# Designing a nanobody against an actinomycete tautomerase family protein

Target, a tautomerase family protein from Actinomycetes: MPTYAIYTHAAALTNDQRDSLARLITARHSKETGAPPSFVQIVFQELSEQGHYIGGQPTDRRSVYIHGHIRDGRGENAKSNVALGIRDDVVETVGVPNDLVWVYISEIPADQMIEFGRPLPLHGQEYQWMDALPAPLRERLETLDAQAAGWLTANT

Starting nanobody, numbered sequentially along the chain: QVQLVESGGGSVQAGGSLRLSCAASGQISGISWMGWFRQAPGKEREGVAALNTYVGTTYYADSVKGRFTVSLDNAKNTVYLQMNSLKPEDTALYYCAAKFDSTVEEFFGGEINYWGQGTQVTVSA

Here is the predicted structure of the unmutated complex.
């Protein structure tokens, strides 16, 4: 279950663009990996002045860097599709050329990822993990997934 | 535990239509894929159609594209397979399938978490 850190220059994104991008990346990850939307974390970070360099030079102020940490064991196609799809989601939402977008994916062993206070399940153990949740936490995740389904599945 | 109950199988002439249903119950909130497999006598079980429960994206085997449609009724937790322009080659035992947190490739090529009991579809020439 992933975390995507989104680095931009200060004031590069509006709140509406942040909302849209968070939803699009959540949908992208769920589409390509099957992960529930409730597990997709998005963190926006504004960089300080002179906080982003390529080739030793400050980047274009529209540049976007995204670093995703995902649970180990995803297939190569899923990882590639997520990275390329996120790039395209940024292009559409922010309106920048795709050569101003960097997307890096890092894999982490599931037992090194703590989400909702618990280590993540190994691949293939997701049902047992969900079944073992305290009822309030399971209901909270179900609510997040239902809310996401309302805007992820509409008009697609 | 998740229970999958299929219905809608039967016999039909070539060119006809059938609609299969699969009602899901139990702890269904973690299921990322639902779909259909089929197995003809003497053949390996093959994937037919899949639906991502979170985003609604659908995938089809090449042999059924344009003829079959998978859909989900969230209110009833029921997945449908609308089968049109049926051919004798579509004769098989059809199984509903559900899988947690996976890719579509893992759904079609990997281990399935829950299977239905199967419903027979017979298409006469």
């Amino acid at each position: 279950m992933p975390t995507y850190a989104i680095y931009t220059h200060a004031a590069a994104l509006t709140n509406d663009q942040r909302d849209s991008l968070a939803r699009l990346i959540t949908a992208r990850h769920s589409k390509e990996t099957g992960a529930p939307p409730s597990f997709v974390q998005i963190v926006f970070q504004e960089l300080s002045e002179q906080g982003h360099y390529i080739g030793g030079q400050p980047t274009d102020r529209r540049s976007v860097y995204i670093h995703g940490h995902i649970r180990d064991g995803r297939g190569e196609n899923a990882k590639s599709n997520v990275a390329l799809g996120i790039r395209d989601d940024v292009v559409e939402t922010v309106g920048v050329p795709n050569d101003l977008v960097w997307v890096y994916i890092s894999e982490i062993p599931a037992d090194q990822m703590i989400e909702f206070g618990r280590p993540l399940p190994l691949h293939g153990q997701e049902y047992q993990w969900m079944d073992a949740l305290p009822a309030p936490l399971r209901e909270r995740l179900e609510t997040l997934d239902a809310q996401a389904a309302g805007w992820l599945t509409a008009n697609t | 535990q998740v229970q999958l109950v299929e219905s809608g199988g039967g016999s039909v002439q070539a060119g006809g239509s059938l609609r299969l249903s699969c009602a899901a119950s139990g702890q269904i909130s973690g299921i990322s894929w639902m779909g259909w497999f089929r197995q003809a006598p003497g053949k390996e079980r093959e994937g037919v159609a899949a639906l991502n429960t979170y985003v609604g994206t659908t995938y089809y085997a090449d042999s059924v594209k344009g003829r079959f449609t998978v859909s989900l009724d969230n209110a009833k937790n029921t997945v449908y397979l609308q089968m049109n322009s049926l051919k004798p080659e579509d004769t098989a035992l059809y199984y509903c399938a559900a899988k947690f947190d996976s890719t579509v490739e893992e759904f079609f090529g990997g281990e399935i978490n829950y299977w239905g009991q199967g419903t027979q579809v017979t298409v006469s020439a």

All structures here are computer models, and every binding effect is predicted from them rather than measured.

## CDR2 and its neighbours

Binder V55, in CDR2, rests against target A27, K31 and L152, with a backbone hydrogen bond to T156. Is V55I predicted to bind more weakly or more strongly than the parent sequence, the best design so far? More weakly, the prediction says. No reliable pose emerges; perhaps there is little room for an extra carbon.

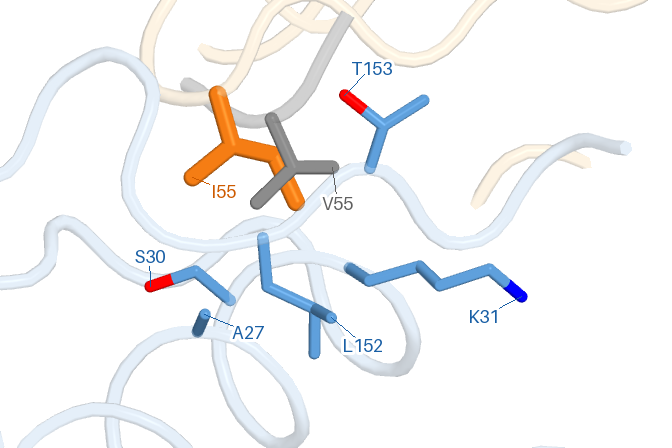
V55I near target A27, K31 and L152, with the old side chain gray, the new one orange and target residues blue. In every panel, a dashed line is a polar contact in that particular model; only those that persist from model to model count as bonds in the text.

In CDR1, binder S29 and S32 hydrogen-bond to target E142 and the G34 backbone respectively, while CDR2's Y54 covers target A35–P37 and D145. Does S29L/S32N/Y54R leave modelled binding intact? No, predicted binding falls sharply. The pose is uncertain, but arginine may fit poorly on the proline-rich patch.

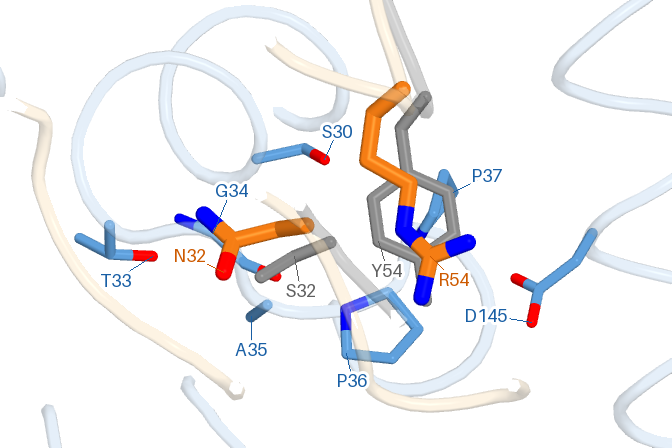
Y54R and S32N beside target G34–P37 and D145.

Binder Y59 (CDR2) grazes target K31, and binder E105 (CDR3) grazes target N77. Following Y59R/E105G, how does the design compare with its parent? It is predicted to bind far worse and has no dependable pose. Arginine near lysine, or a loop loosened by glycine, could be responsible.

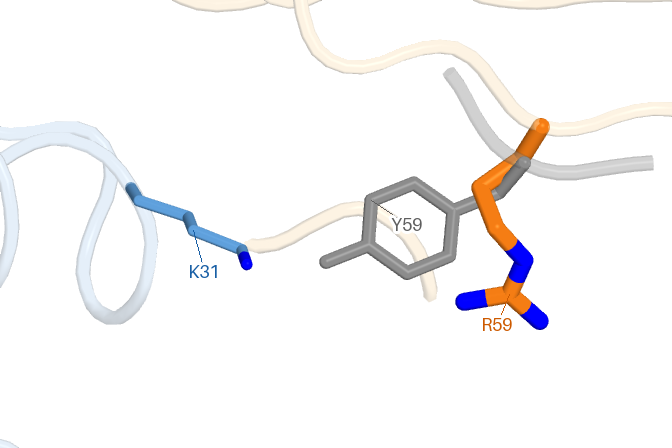
Y59R beside target K31.

Next to binder V55 and its A27/K31/L152 site, G56 just reaches target T153. How does V55T/G56L stack up? Roughly level in the prediction, so the parent stays. T55 keeps only the K31 contact while L56 settles against T153, possibly offsetting the loss.

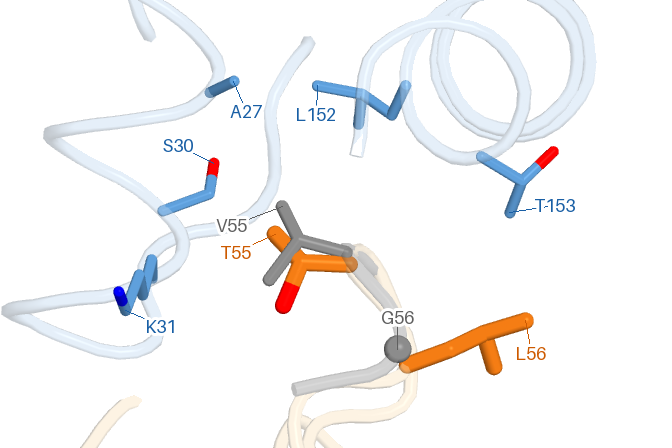
V55T/G56L near target A27, K31, L152 and T153.

## Along CDR3

Binder E106 hydrogen-bonds to target H123, and binder Y114 lies against target Y127. Is E106D/Y114T harmful or helpful? Helpful, by prediction, and it becomes the parent sequence. D106 only brushes H123 and T114 makes no lasting contact, so the contacts do not explain the gain.

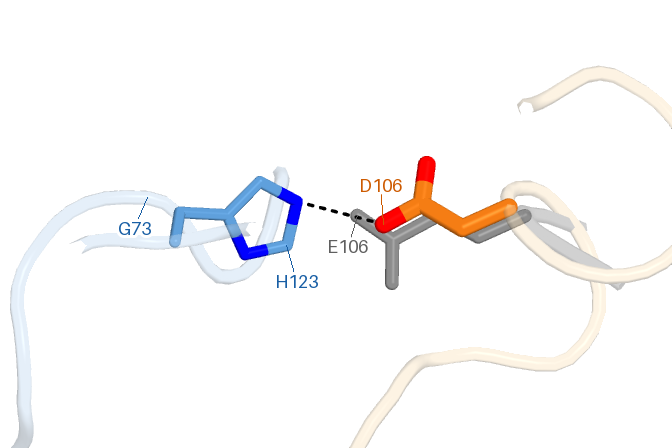
E106D near target G73 and H123.

Binder S102 pairs backbone to backbone with target T33 and G34, and binder T103 does so with T33. Binder D106 skims target H123. Is S102Y/T103Y/D106L predicted to be a stronger or weaker binder? Much weaker, as modelled, with no trustworthy pose. Two bulky rings might prevent the close approach that backbone pairing needs.

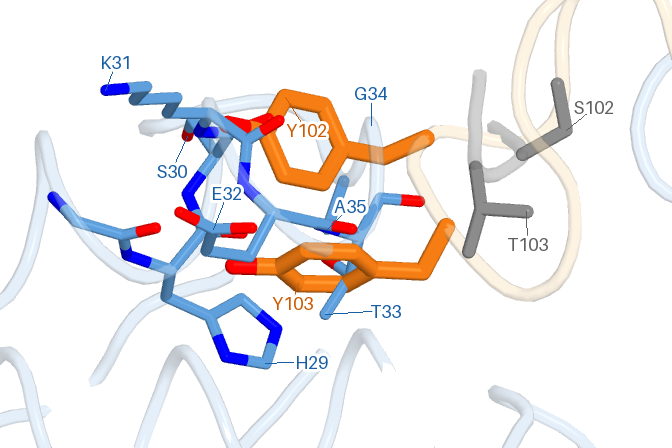
S102Y and T103Y, laid onto the parent pose, beside target R28–A35.

Binder T57, in CDR2, lightly touches target K31. Would T57R/S102D/D106L, which also alters the backbone-paired S102 and the H123 neighbour, weaken or strengthen predicted binding? Weaken it greatly, most likely. Without a convincing pose the cause is open: R57 may repel K31, D102 may repel target E126, and L106 is common to both this design and the last.

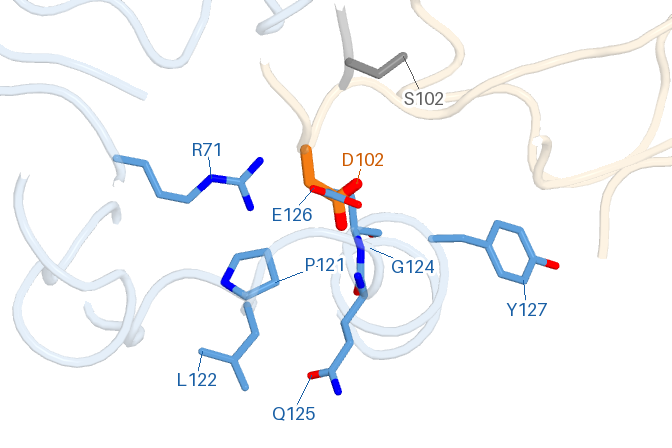
S102D, laid onto the parent pose, near target R71 and P121, L122 and G124–Y127.

## The target's E142 and R74 regions

Binder S29 bonds to target E142, T57 grazes target K31, and T103 lies on target T33. Does S29T/T57I/T103D leave modelled binding intact? Yes, predicted binding improves, and all three substitutions are carried forward.

T29 keeps the E142 bond and also meets target M130 and R138, while I57 leans on K31. D103 retains the T33 backbone pairing, adds a hydrogen bond to the target's G75 backbone and contacts A78. Any of these could contribute.

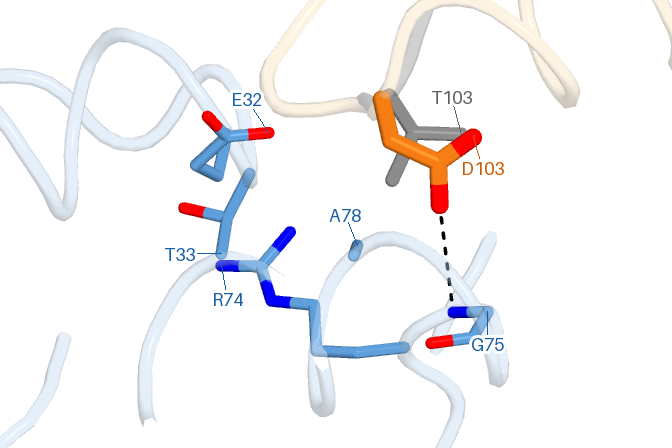
T103D among target E32, T33, R74, G75 and A78.

Binder T29 now touches target M130, R138 and E142. Following T29W, how does the design compare? It is predicted to bind better and becomes the parent sequence.

Tryptophan trades the E142 hydrogen bond for one to target D145 and extends its packing to F39, L133 and L141. The indole probably fills a largely hydrophobic pocket that threonine could not. Binder Y54 also gains contact with target S30 and G34, while binder V2 and F100 lose target Y127 and E126 respectively.

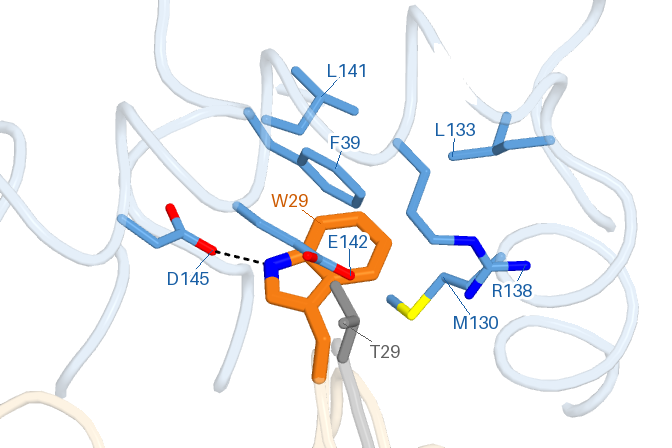
T29W among target F39, M130, L133, R138, L141, E142 and D145.

Binder D103 bonds to the backbones of target T33 and G75 and rests on A78. How does D103R stack up? Far behind in the prediction. Arginine loses both bonds and only skims the site, and binder N52, Y54 and D101 each lose a contact. A long, positive side chain probably suits this spot near target R74 less than a short one.

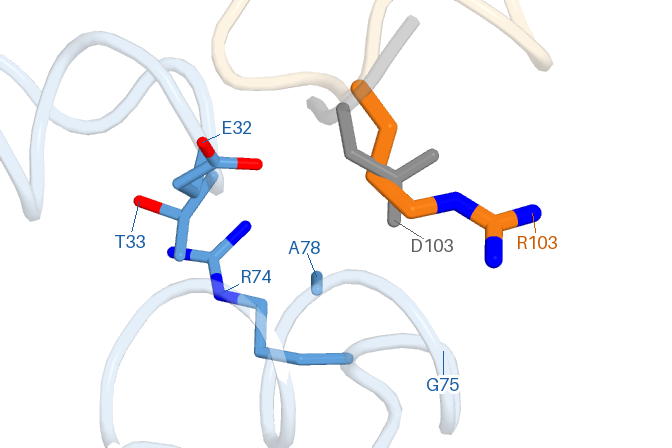
D103R among target E32, T33, R74, G75 and A78.

In CDR3, binder F100 contacts target Y127 and M130. Binder D101 forms salt bridges with target R71 and R74 but sits near the like-charged E126, and D106 brushes target H123. Is F100Y/D101N/D106E harmful or helpful? Neither; it is predicted to be roughly neutral and is not kept.

Y100 holds only Y127, E106 regains the H123 bond, and binder D103 loses its bond to G75. N101 gives up the salt bridges but still hydrogen-bonds to R74. Relief from E126 repulsion may partly compensate.

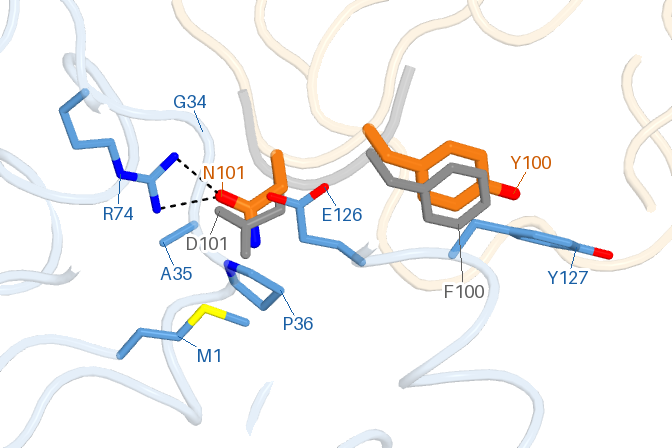
D101N and F100Y near target G34–P36, R74, E126 and Y127.

## Around the target's S30–P37 segment

Binder Y54 spreads over target S30 and G34–P37, while D103 holds the target's T33 and G75 backbones. Is Y54M/D103K expected to be stronger or weaker? Far weaker, by prediction, and no pose is well supported. Lysine echoes the positive charge of D103R, though losing the flat ring at 54 may also matter.

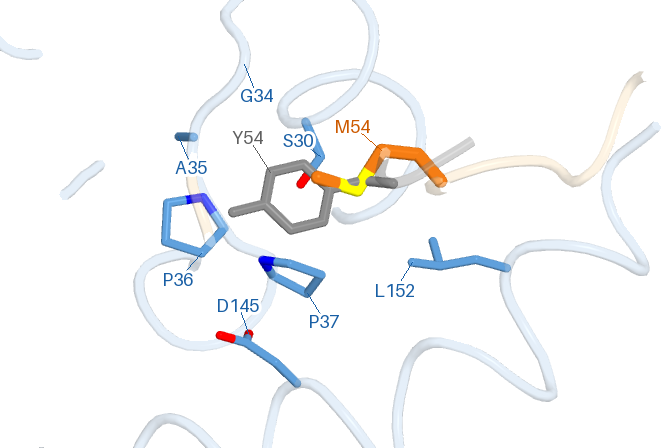
Y54M beside target S30, G34–P37, D145 and L152.

Binder G30, in CDR1, sits at the edge of target P36 and M130. Is G30D predicted to bind more weakly or more strongly? Much more weakly, as modelled. No reliable pose is found. Aspartate may crowd these nonpolar neighbours, or the loop may need glycine's flexibility.

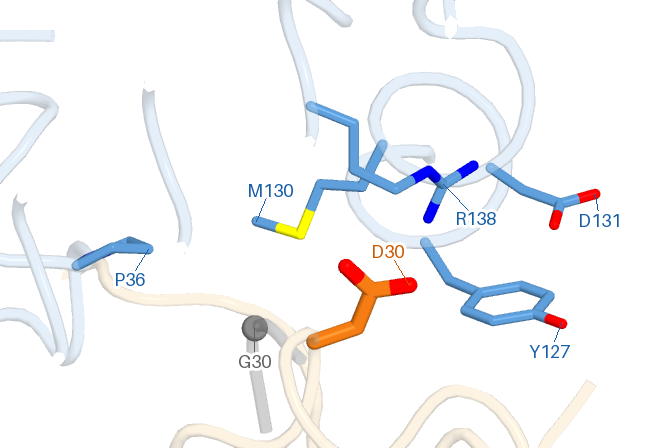
G30D, laid onto the parent pose, near target P36, Y127, M130, D131 and R138.

Binder N52, in CDR2, hydrogen-bonds to the backbones of target S30 and K31, and D101 pairs with target R71 and R74. Does N52S/D101S leave modelled binding intact? No, it severely impairs predicted binding.

S52 loses steady contact, and S101 hydrogen-bonds to R74 without the salt bridges. Binder Y54 and S102 slip from target G34, although D103 gains a salt bridge to R74 and V104 and E105 form new bonds. Because D101N was tolerated in another combination, lost charge alone seems an incomplete explanation; serine may be too short at either position.

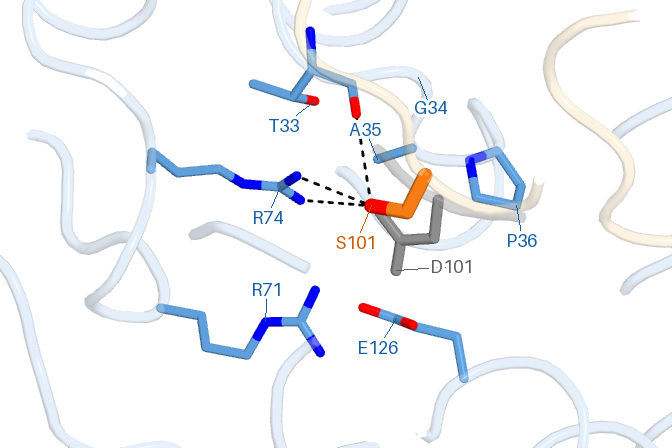
D101S near target T33–P36, R71, R74 and E126.

## The interface beside target Y127 and K31

Binder N113, in CDR3, grazes target Y127. Following N113D, how does the design compare? It is predicted to bind comparably, so the parent stays. D113 sits more firmly on Y127, and contacts shift around the binder's N terminus, apparently with little net effect.

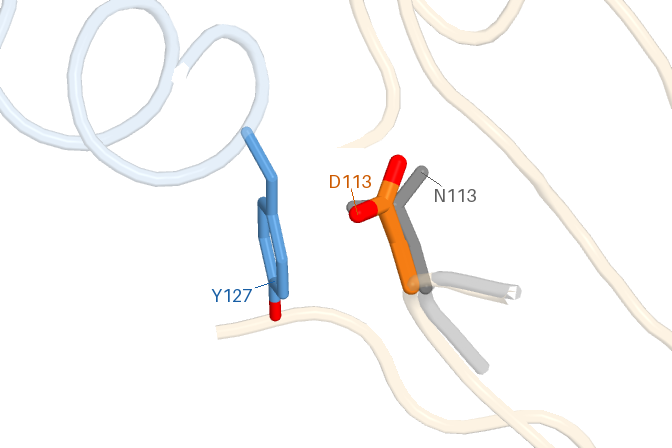
N113D beside target Y127.

Binder S32 rests on target G34, I57 rests on target K31, and Y59 just reaches K31. How does S32Y/I57Y/Y59L stack up? Far behind, as modelled. The new tyrosines keep the same partners, L59 disengages, and binder N52, Y54 and F100 lose contacts. The added bulk may displace the loops.

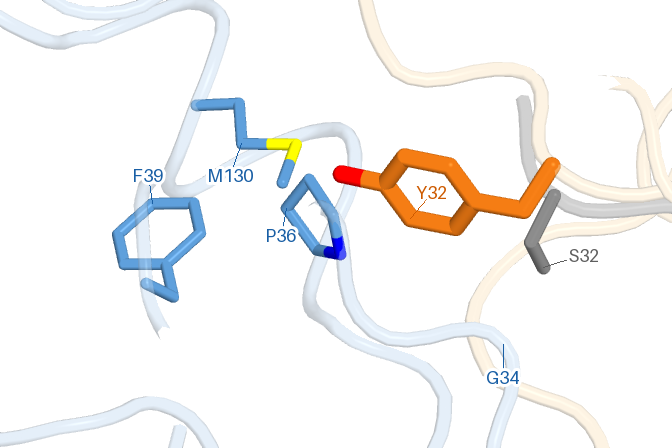
S32Y near target G34, P36, F39 and M130.

Binder Y54 covers target S30 and G34–P37, I57 contacts target K31, and D106 skims target H123. Is Y54V/I57S/D106Y harmful or helpful? Very harmful, the prediction says. V54 retains only P37, and S57 scarcely reaches K31. Y106 bonds to the target's G73 backbone and contacts R74, G75 and H123, but this apparently cannot offset the lost CDR2 packing.

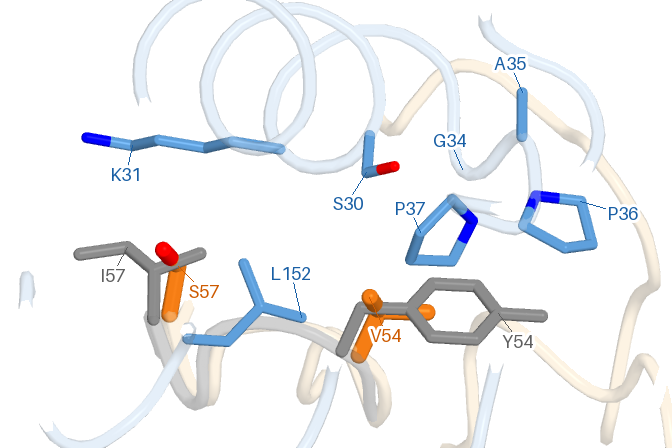
Y54V and I57S near target S30, K31, G34–P37 and L152.

## What this target wants

The best design carries S29W/T57I/T103D/E106D/Y114T. It has a confidently modelled interface and is predicted to bind far better than the start.

Final sequence: QVQLVESGGGSVQAGGSLRLSCAASGQIWGISWMGWFRQAPGKEREGVAALNTYVGITYYADSVKGRFTVSLDNAKNTVYLQMNSLKPEDTALYYCAAKFDSDVEDFFGGEINTWGQGTQVTVSA

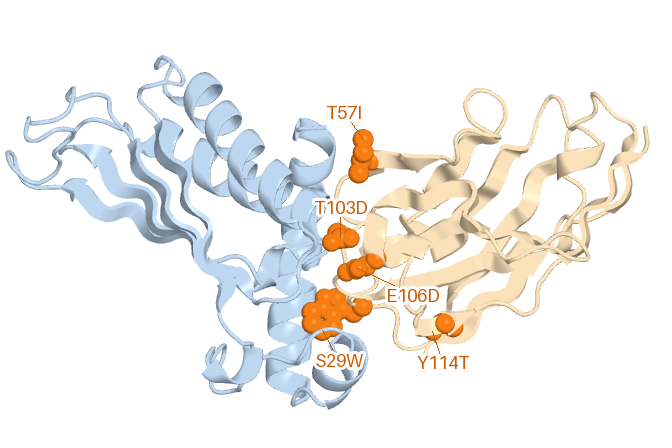
The final complex, with the target pale blue, the binder pale orange and side chains that differ from the start as orange spheres.

The predictions favor tryptophan at binder position 29, filling the pocket of target F39, M130, L133 and L141. This is the only gain isolated by a single substitution. They also favor keeping G30, a valine-sized residue at 55 and a short side chain at 103, where aspartate bonds to target G75.

Evidence from combined substitutions is less direct. It supports Y54 across target G34–P37, N52 against the target's S30–K31 backbone, I57 on target K31, and small residues at 32 and 102. Aspartate or asparagine can face target R74 from position 101, while 113 and 114 appear more forgiving.

The predictions argue against positive charge at binder 103, aspartate at 30 and isoleucine at 55. More tentatively, they disfavor arginine near target K31 and bulky rings where CDR3 pairs with the target's backbone.